The binder covers a mostly helical face of a four helix bundle protein from Bacteroidales, a surface that mixes charged, polar and hydrophobic side chains.

Target sequence: MSKVQRFEDLTIFQMARDLCKDVYAITKDGEFHKDMRFVQQIHAAAGSIMDNIAEGYERDGNKEFINFLYIAKGSCGEVRSQIIRATDEGFIDKDTAQKLYNDSLNLSKAISKFITSLKGSSITGLKHLKPES

Starting minibinder: MKGLSVAATIKYLLIFASIKDAEKFPKFLKKAKKIAKAFQKAAKKIDDDDDEAYGKSLAKYARKMRKAYVDEKVEILEEEKKQ

This is the structural model for those sequences.
Amino acid sequence: MSKVQRFEDLTIFQMARDLCKDVYAITKDGEFHKDMRFVQQIHAAAGSIMDNIAEGYERDGNKEFINFLYIAKGSCGEVRSQIIRATDEGFIDKDTAQKLYNDSLNLSKAISKFITSLKGSSITGLKHLKPES
Amino acid sequence: MKGLSVAATIKYLLIFASIKDAEKFPKFLKKAKKIAKAFQKAAKKIDDDDDEAYGKSLAKYARKMRKAYVDEKVEILEEEKKQ
């Protein structure tokens, strides 16, 4: 029974939360931490994913939610680009970089699938959404 | 966002950029007005029913807003450390 009653129940939110935890972990210390501008940029981009999913969910319309989800999807791409740059700068090891690259890409795909599901729904309100077919 | 004033457009873009303390950053606020006007111009060229193009444009300008904000925030933090 995949019942959605709050944004924490959304798979895309859980995925965004996990990505944010990993972004915080890789920027917490070491050489990455010393690059204050980059740290602020990637924290803002990763946090934007979570924040826009949550904000969009709290709106009472699929059209409004979809707008917030496009922002979240754009932020996924931004994080993925920043992971590539962080790898090129030598800030993160290649295994961690590969995981984060894949996680941000998979989250982007999951958001797109969720947008498509919302476009097919005639039901007002997000509590009637059915996750995945 | 269609037909909104520049001020209302700024408020929406700030929400999408997750910016809650914009009033602390006067250089950013000047840039935010320019970014909002640029978004309004870009959005007028997008068909009303093309949700994907609109959403991508919205994401682009929200990203520009966030980058401008982070730039000034970092600049101020660095200056405060020197003073």

Every structure and every effect on binding here is computed, not measured. Each step mutates the running best binder and is compared with it.

## Step 1: Positions 16 and 78

Problem: Do F16L and E78K hurt binding?

Solution: Yes, predicted binding weakens. In helix 1, L16 keeps phenylalanine's contacts with target N52, F68 and I71. In helix 3, K78 puts a positive charge near target R37. Repulsion or the smaller side chain could be responsible.

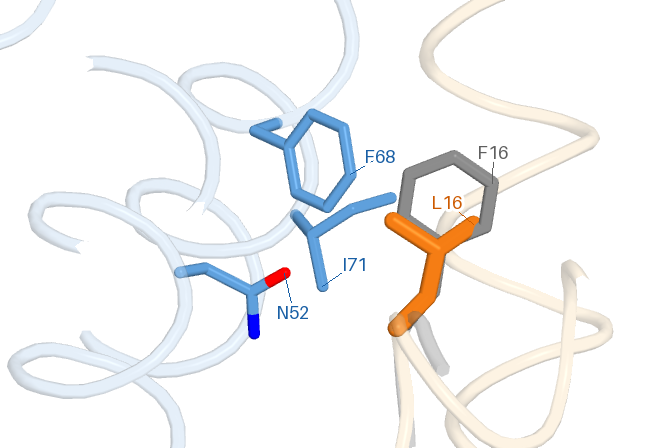
F16L near target N52, F68 and I71, with the old side chain gray, the new one orange and the target blue. Throughout, dashed lines are the polar contacts of just the one model drawn; the description keeps to bonds found in a majority of the models.

## Step 2: Positions 16 and 52

Problem: Which way does affinity move with F16V and E52F?

Solution: Predicted affinity stays about level. V16 keeps the same partners, including a backbone hydrogen bond to target N52 that needs no particular side chain. F52, in helix 3, rests on target Y70 as glutamate does.

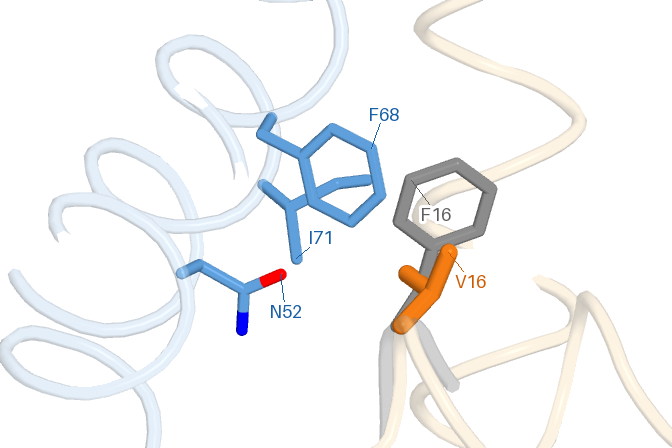
F16V beside target N52, F68 and I71.

## Step 3: Positions 12, 40 and 72

Problem: What is the expected outcome of Y12R, Q40K and E72D?

Solution: Probably unchanged binding. R12 gains a salt bridge to target E64, while binder positions 40 and 72 stay clear of the target. Lost packing at binder I15 and A62 may offset the bridge. The starting design remains the running best.

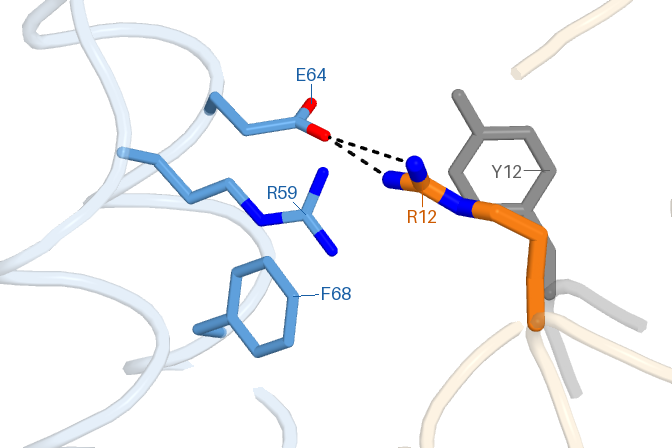
Y12R with target R59, E64 and F68.

## Step 4: Positions 8 and 40

Problem: Do A8S and Q40K weaken binding?

Solution: No, they are predicted to help, and both carry forward. Neither position, in helices 1 and 2, touches the target steadily before or after. Binder Y54 now meets target N67, so the effect may be indirect.

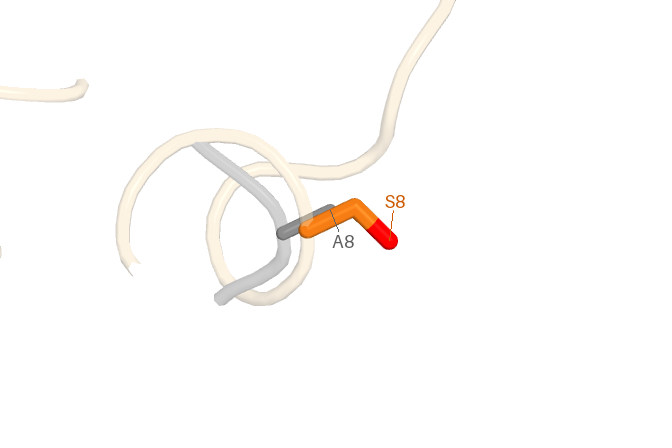
A8S, with no target residue close enough to draw.

## Step 5: Positions 12, 63 and 67

Problem: Where do Y12R, R63A and K67Y take affinity?

Solution: Upward in the prediction, and all three join the running best. R12 trades a glancing contact with target R59 for a salt bridge to E64. A63 largely gives up arginine's packing against target E78. Y67 packs against target Q41 and E78 and hydrogen-bonds to E78, which lysine only grazes. Tyrosine's ring and hydroxyl plausibly suit this polar patch, but no mutation earns the credit alone.

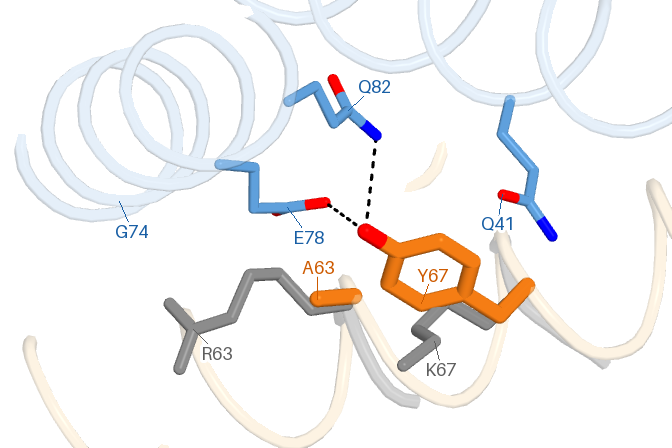
K67Y and R63A near target Q41, G74, E78 and Q82.

## Step 6: Positions 58 and 77

Problem: What should we expect from L58F and L77M?

Solution: Probably much weaker binding, with no reliable placement of the binder. In helix 3, L58 normally lies against target N67 and I71, while L77 only brushes M36. A ring may fit poorly at 58, though the mutations are not separated.

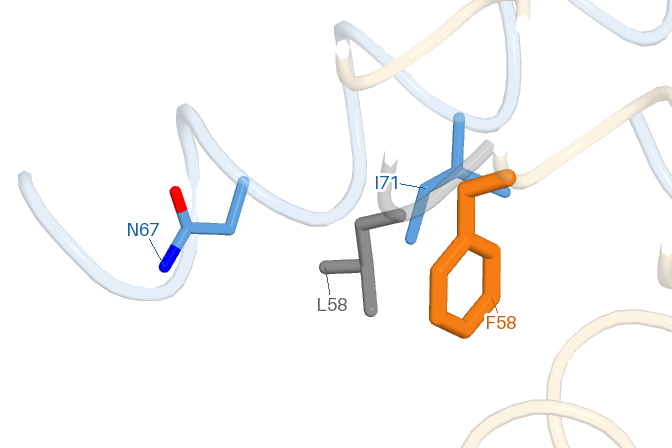
L58F beside target N67 and I71.

## Step 7: Positions 67, 71 and 78

Problem: Do Y67I, D71T and E78P harm binding?

Solution: Yes, predicted binding falls sharply and the pose becomes uncertain. Isoleucine cannot make Y67's hydrogen bond to target E78, and threonine lacks the charge for D71's salt bridge to target R37. Proline replaces a residue touching target M36 and may disrupt helix 3.

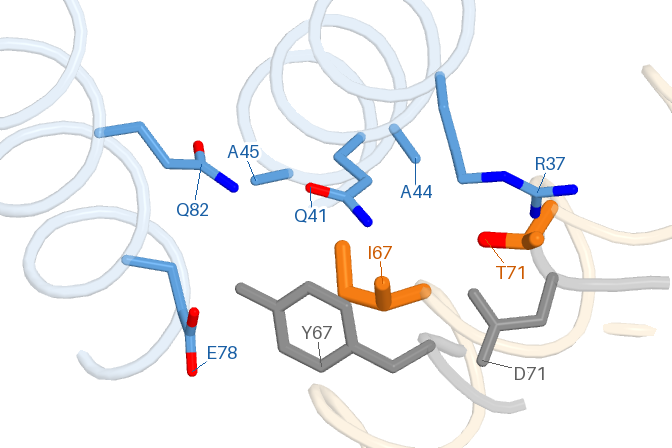
Y67I and D71T with target R37, Q41, A44, A45, E78 and Q82.

## Step 8: Positions 52 and 58

Problem: How does affinity shift with E52N and L58I?

Solution: Far downward in the model. N52 still touches target Y70, and I58 still touches N67 and I71, so the contacts do not explain the drop. Isoleucine's branch near the backbone may suit this helical site poorly.

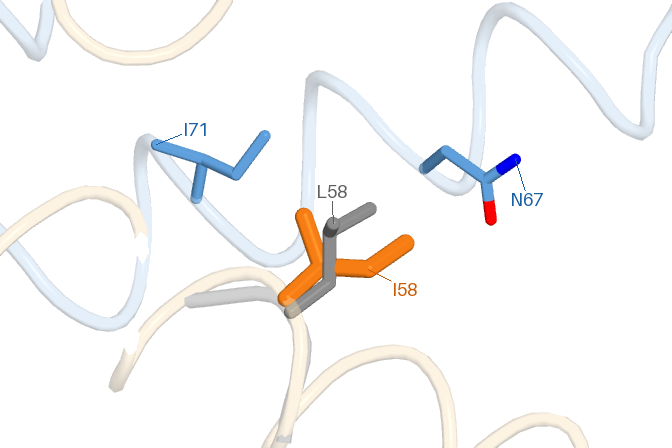
L58I against target N67 and I71.

## Step 9: Positions 52 and 77

Problem: What is the likely result of E52K and L77F?

Solution: Little predicted change, so neither is kept. K52 stays on target Y70 despite the reversed charge. The larger F77 packs against target M36 as binder K81 loses that contact, and binder D51 gains a salt bridge to target K119.

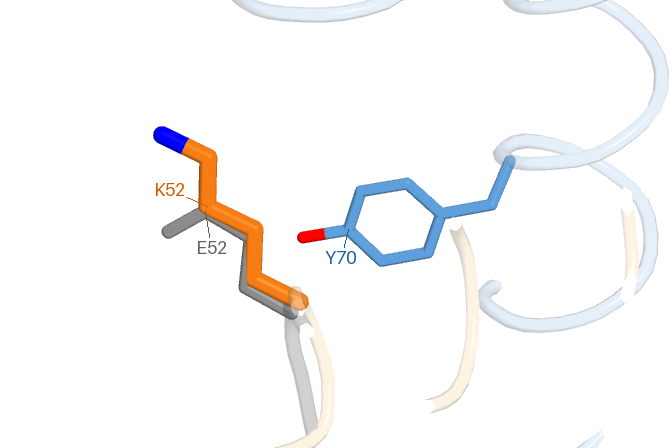
E52K next to target Y70.

## Step 10: Positions 66 and 74

Problem: Do R66K and V74S cost any binding?

Solution: No, predicted binding is essentially unchanged, and the running best stands. In helix 3, K66 preserves the hydrogen bond to target S75 and salt bridge to E78, suggesting that either long, positive side chain serves. The smaller S74 keeps target R37 but loses Q40.

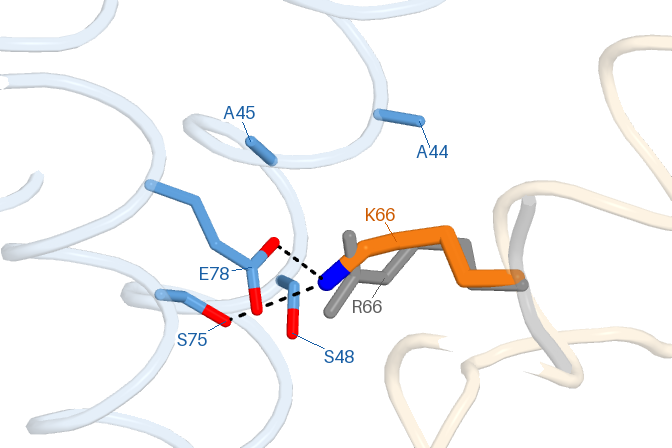
R66K among target A44, A45, S48, S75 and E78.

## Step 11: Positions 52, 58 and 63

Problem: Which direction does affinity take with E52P, L58M and A63F?

Solution: Steeply downward in the prediction, with no trustworthy pose. Proline may distort helix 3 beside target Y70, methionine reshapes the contact with N67 and I71, and phenylalanine adds bulk near target E78. Any could contribute.

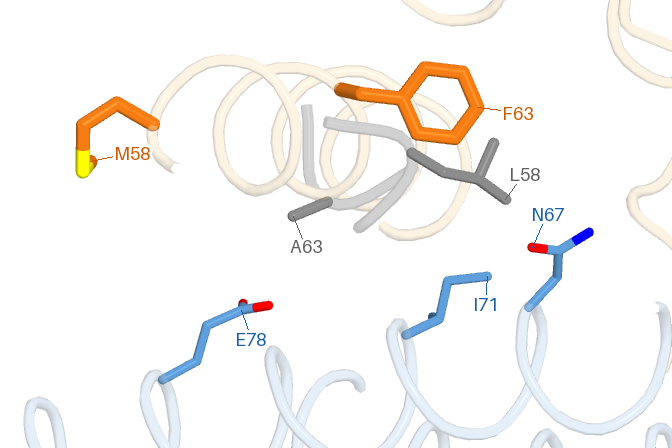
L58M and A63F, laid onto the earlier design's pose, near target N67, I71 and E78.

## Step 12: Positions 11 and 39

Problem: What outcome is expected from K11E and F39L?

Solution: Probably improved binding, and both enter the running best. These positions, in helices 1 and 2, make no steady target contact before or after, so the contacts leave the gain unexplained.

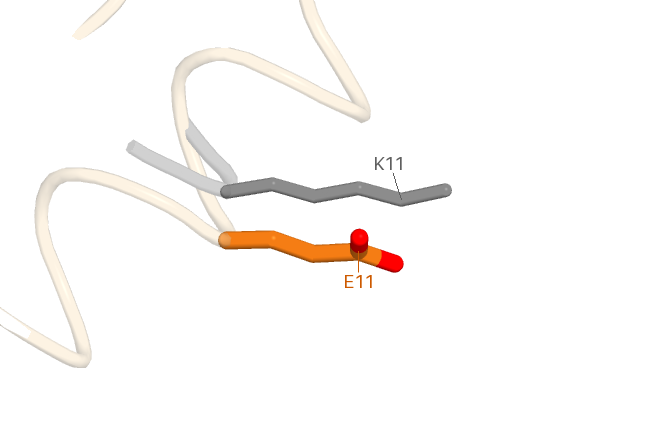
K11E, with no target residue near enough to show.

## Step 13: Positions 52 and 73

Problem: Do E52L and K73S impair binding?

Solution: Yes, according to the prediction. L52 remains on target Y70, while S73 loses lysine's faint contact with target Q40. Binder D51 exchanges its salt bridge to target K63 for one to K119 and a hydrogen bond to Y70, possibly a poorer arrangement.

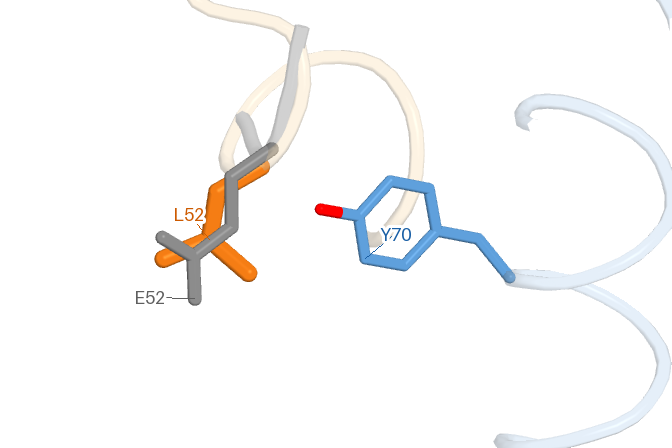
E52L beside target Y70.

## Step 14: Positions 8 and 78

Problem: Where does affinity go with S8D and E78K?

Solution: Predicted affinity stays roughly put, and neither is kept. Position 8 remains off the interface. K78 again approaches the like charge of target R37, so this repulsion need not be costly.

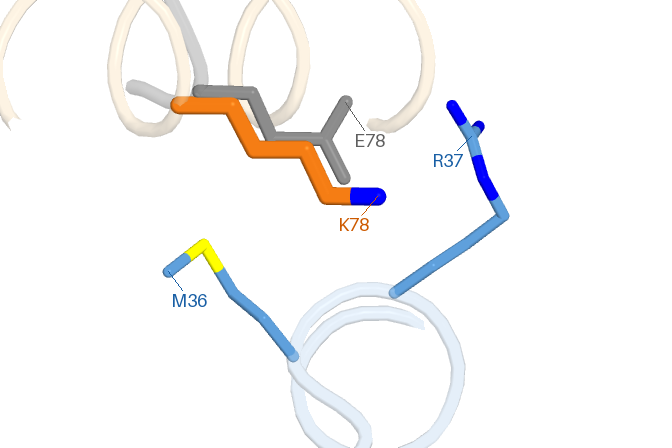
E78K near target M36 and R37.

## Step 15: Positions 51 and 74

Problem: What is expected of D51N and V74I?

Solution: Probably greatly diminished binding. Neutral N51 loses the salt bridge to target K63. I74 adds target M36 to valine's contacts with R37 and Q40, but binder Y67 loses its hydrogen bond to target E78. The missing charge or the added bulk could be responsible.

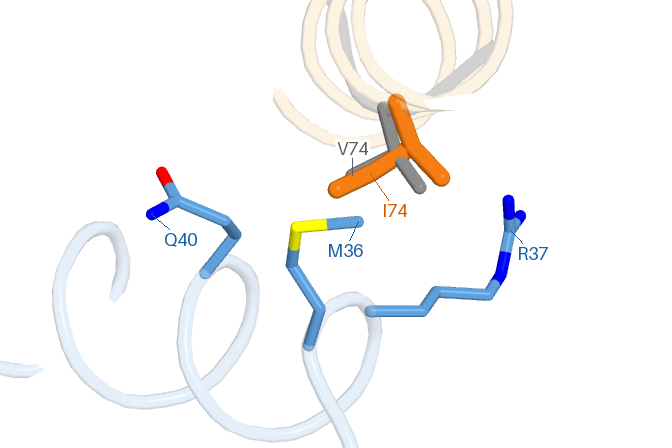
V74I with target M36, R37 and Q40.

## Step 16: Positions 59 and 73

Problem: Do A59L and K73S hurt binding?

Solution: Yes, predicted binding drops heavily, leaving no dependable pose. A59 sits against target I71, where leucine may be too large. K73S, near target Q40, also appears in the milder loss of step 13, so it may contribute.

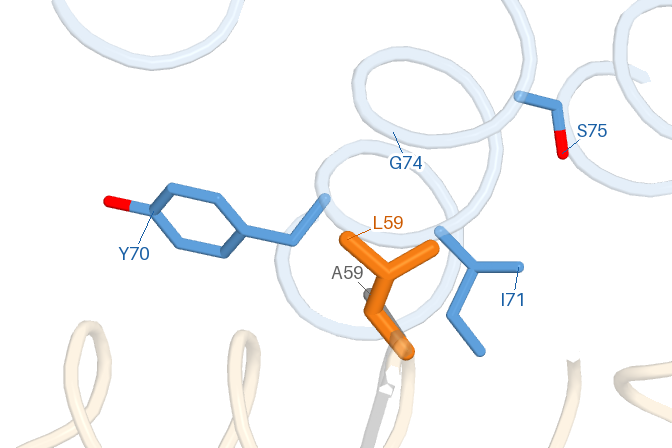
A59L near target Y70, I71, G74 and S75.

## Step 17: Positions 54, 55 and 58

Problem: Which way do Y54H, G55N and L58N move affinity?

Solution: Far downward in the model, which cannot place the binder with confidence. Histidine alters the contact with target N67, N55 adds a side chain near Y70, and polar N58 replaces a hydrophobic partner for I71. Together they probably spoil this patch's fit.

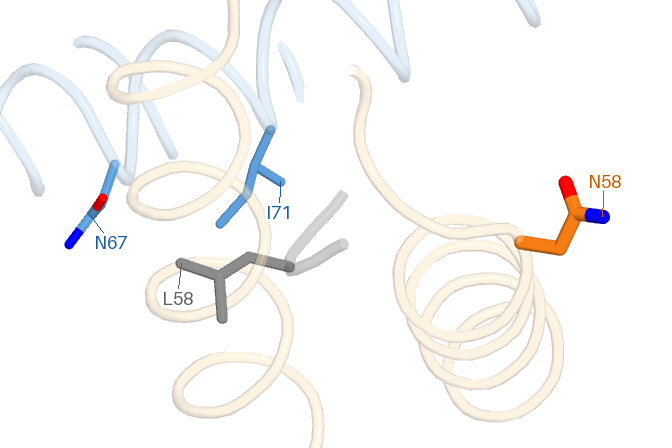
L58N, laid onto the earlier design's pose, beside target N67 and I71.

## What this target wants

The best design comes from step 12 and carries A8S, K11E, Y12R, F39L, Q40K, R63A and K67Y. Its predicted binding is far better than the start's, with a confidently modelled interface.

Final sequence: MKGLSVASTIERLLIFASIKDAEKFPKFLKKAKKIAKALKKAAKKIDDDDDEAYGKSLAKYAAKMRYAYVDEKVEILEEEKKQ

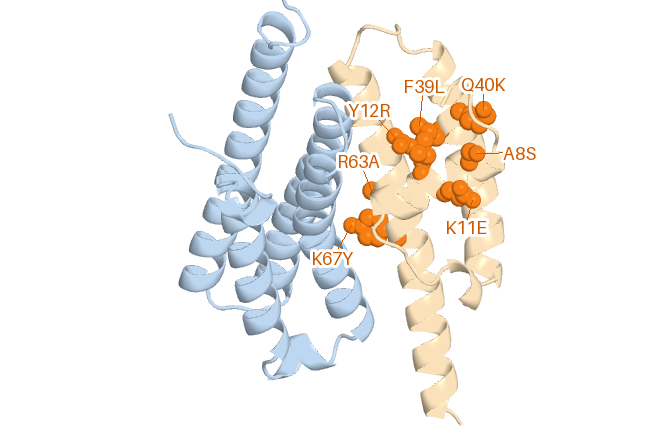
The final complex, with the target pale blue, the binder pale orange and side chains that differ from the start as orange spheres.

The predictions favor hydrophobic cover for target F68 and I71, supplied by binder I15, F16, L58 and a small A59. Every variant replacing L58 fares far worse, though always alongside other mutations.

Around this core, they favor complementary charges: binder D51 for target K63, D71 for R37, R12 for E64, and arginine or lysine at 66 for E78. Binder Y67 adds hydrogen bonds to target E78 and Q82, while V70 and V74 cover the stretch from target R37 to Q41. Binder position 52 keeps touching target Y70 with varied side chains.

The predictions argue against replacing L58, enlarging A59, removing the charges at 51 or 71, and putting proline in helix 3, with the caution that none of these changes is tested alone.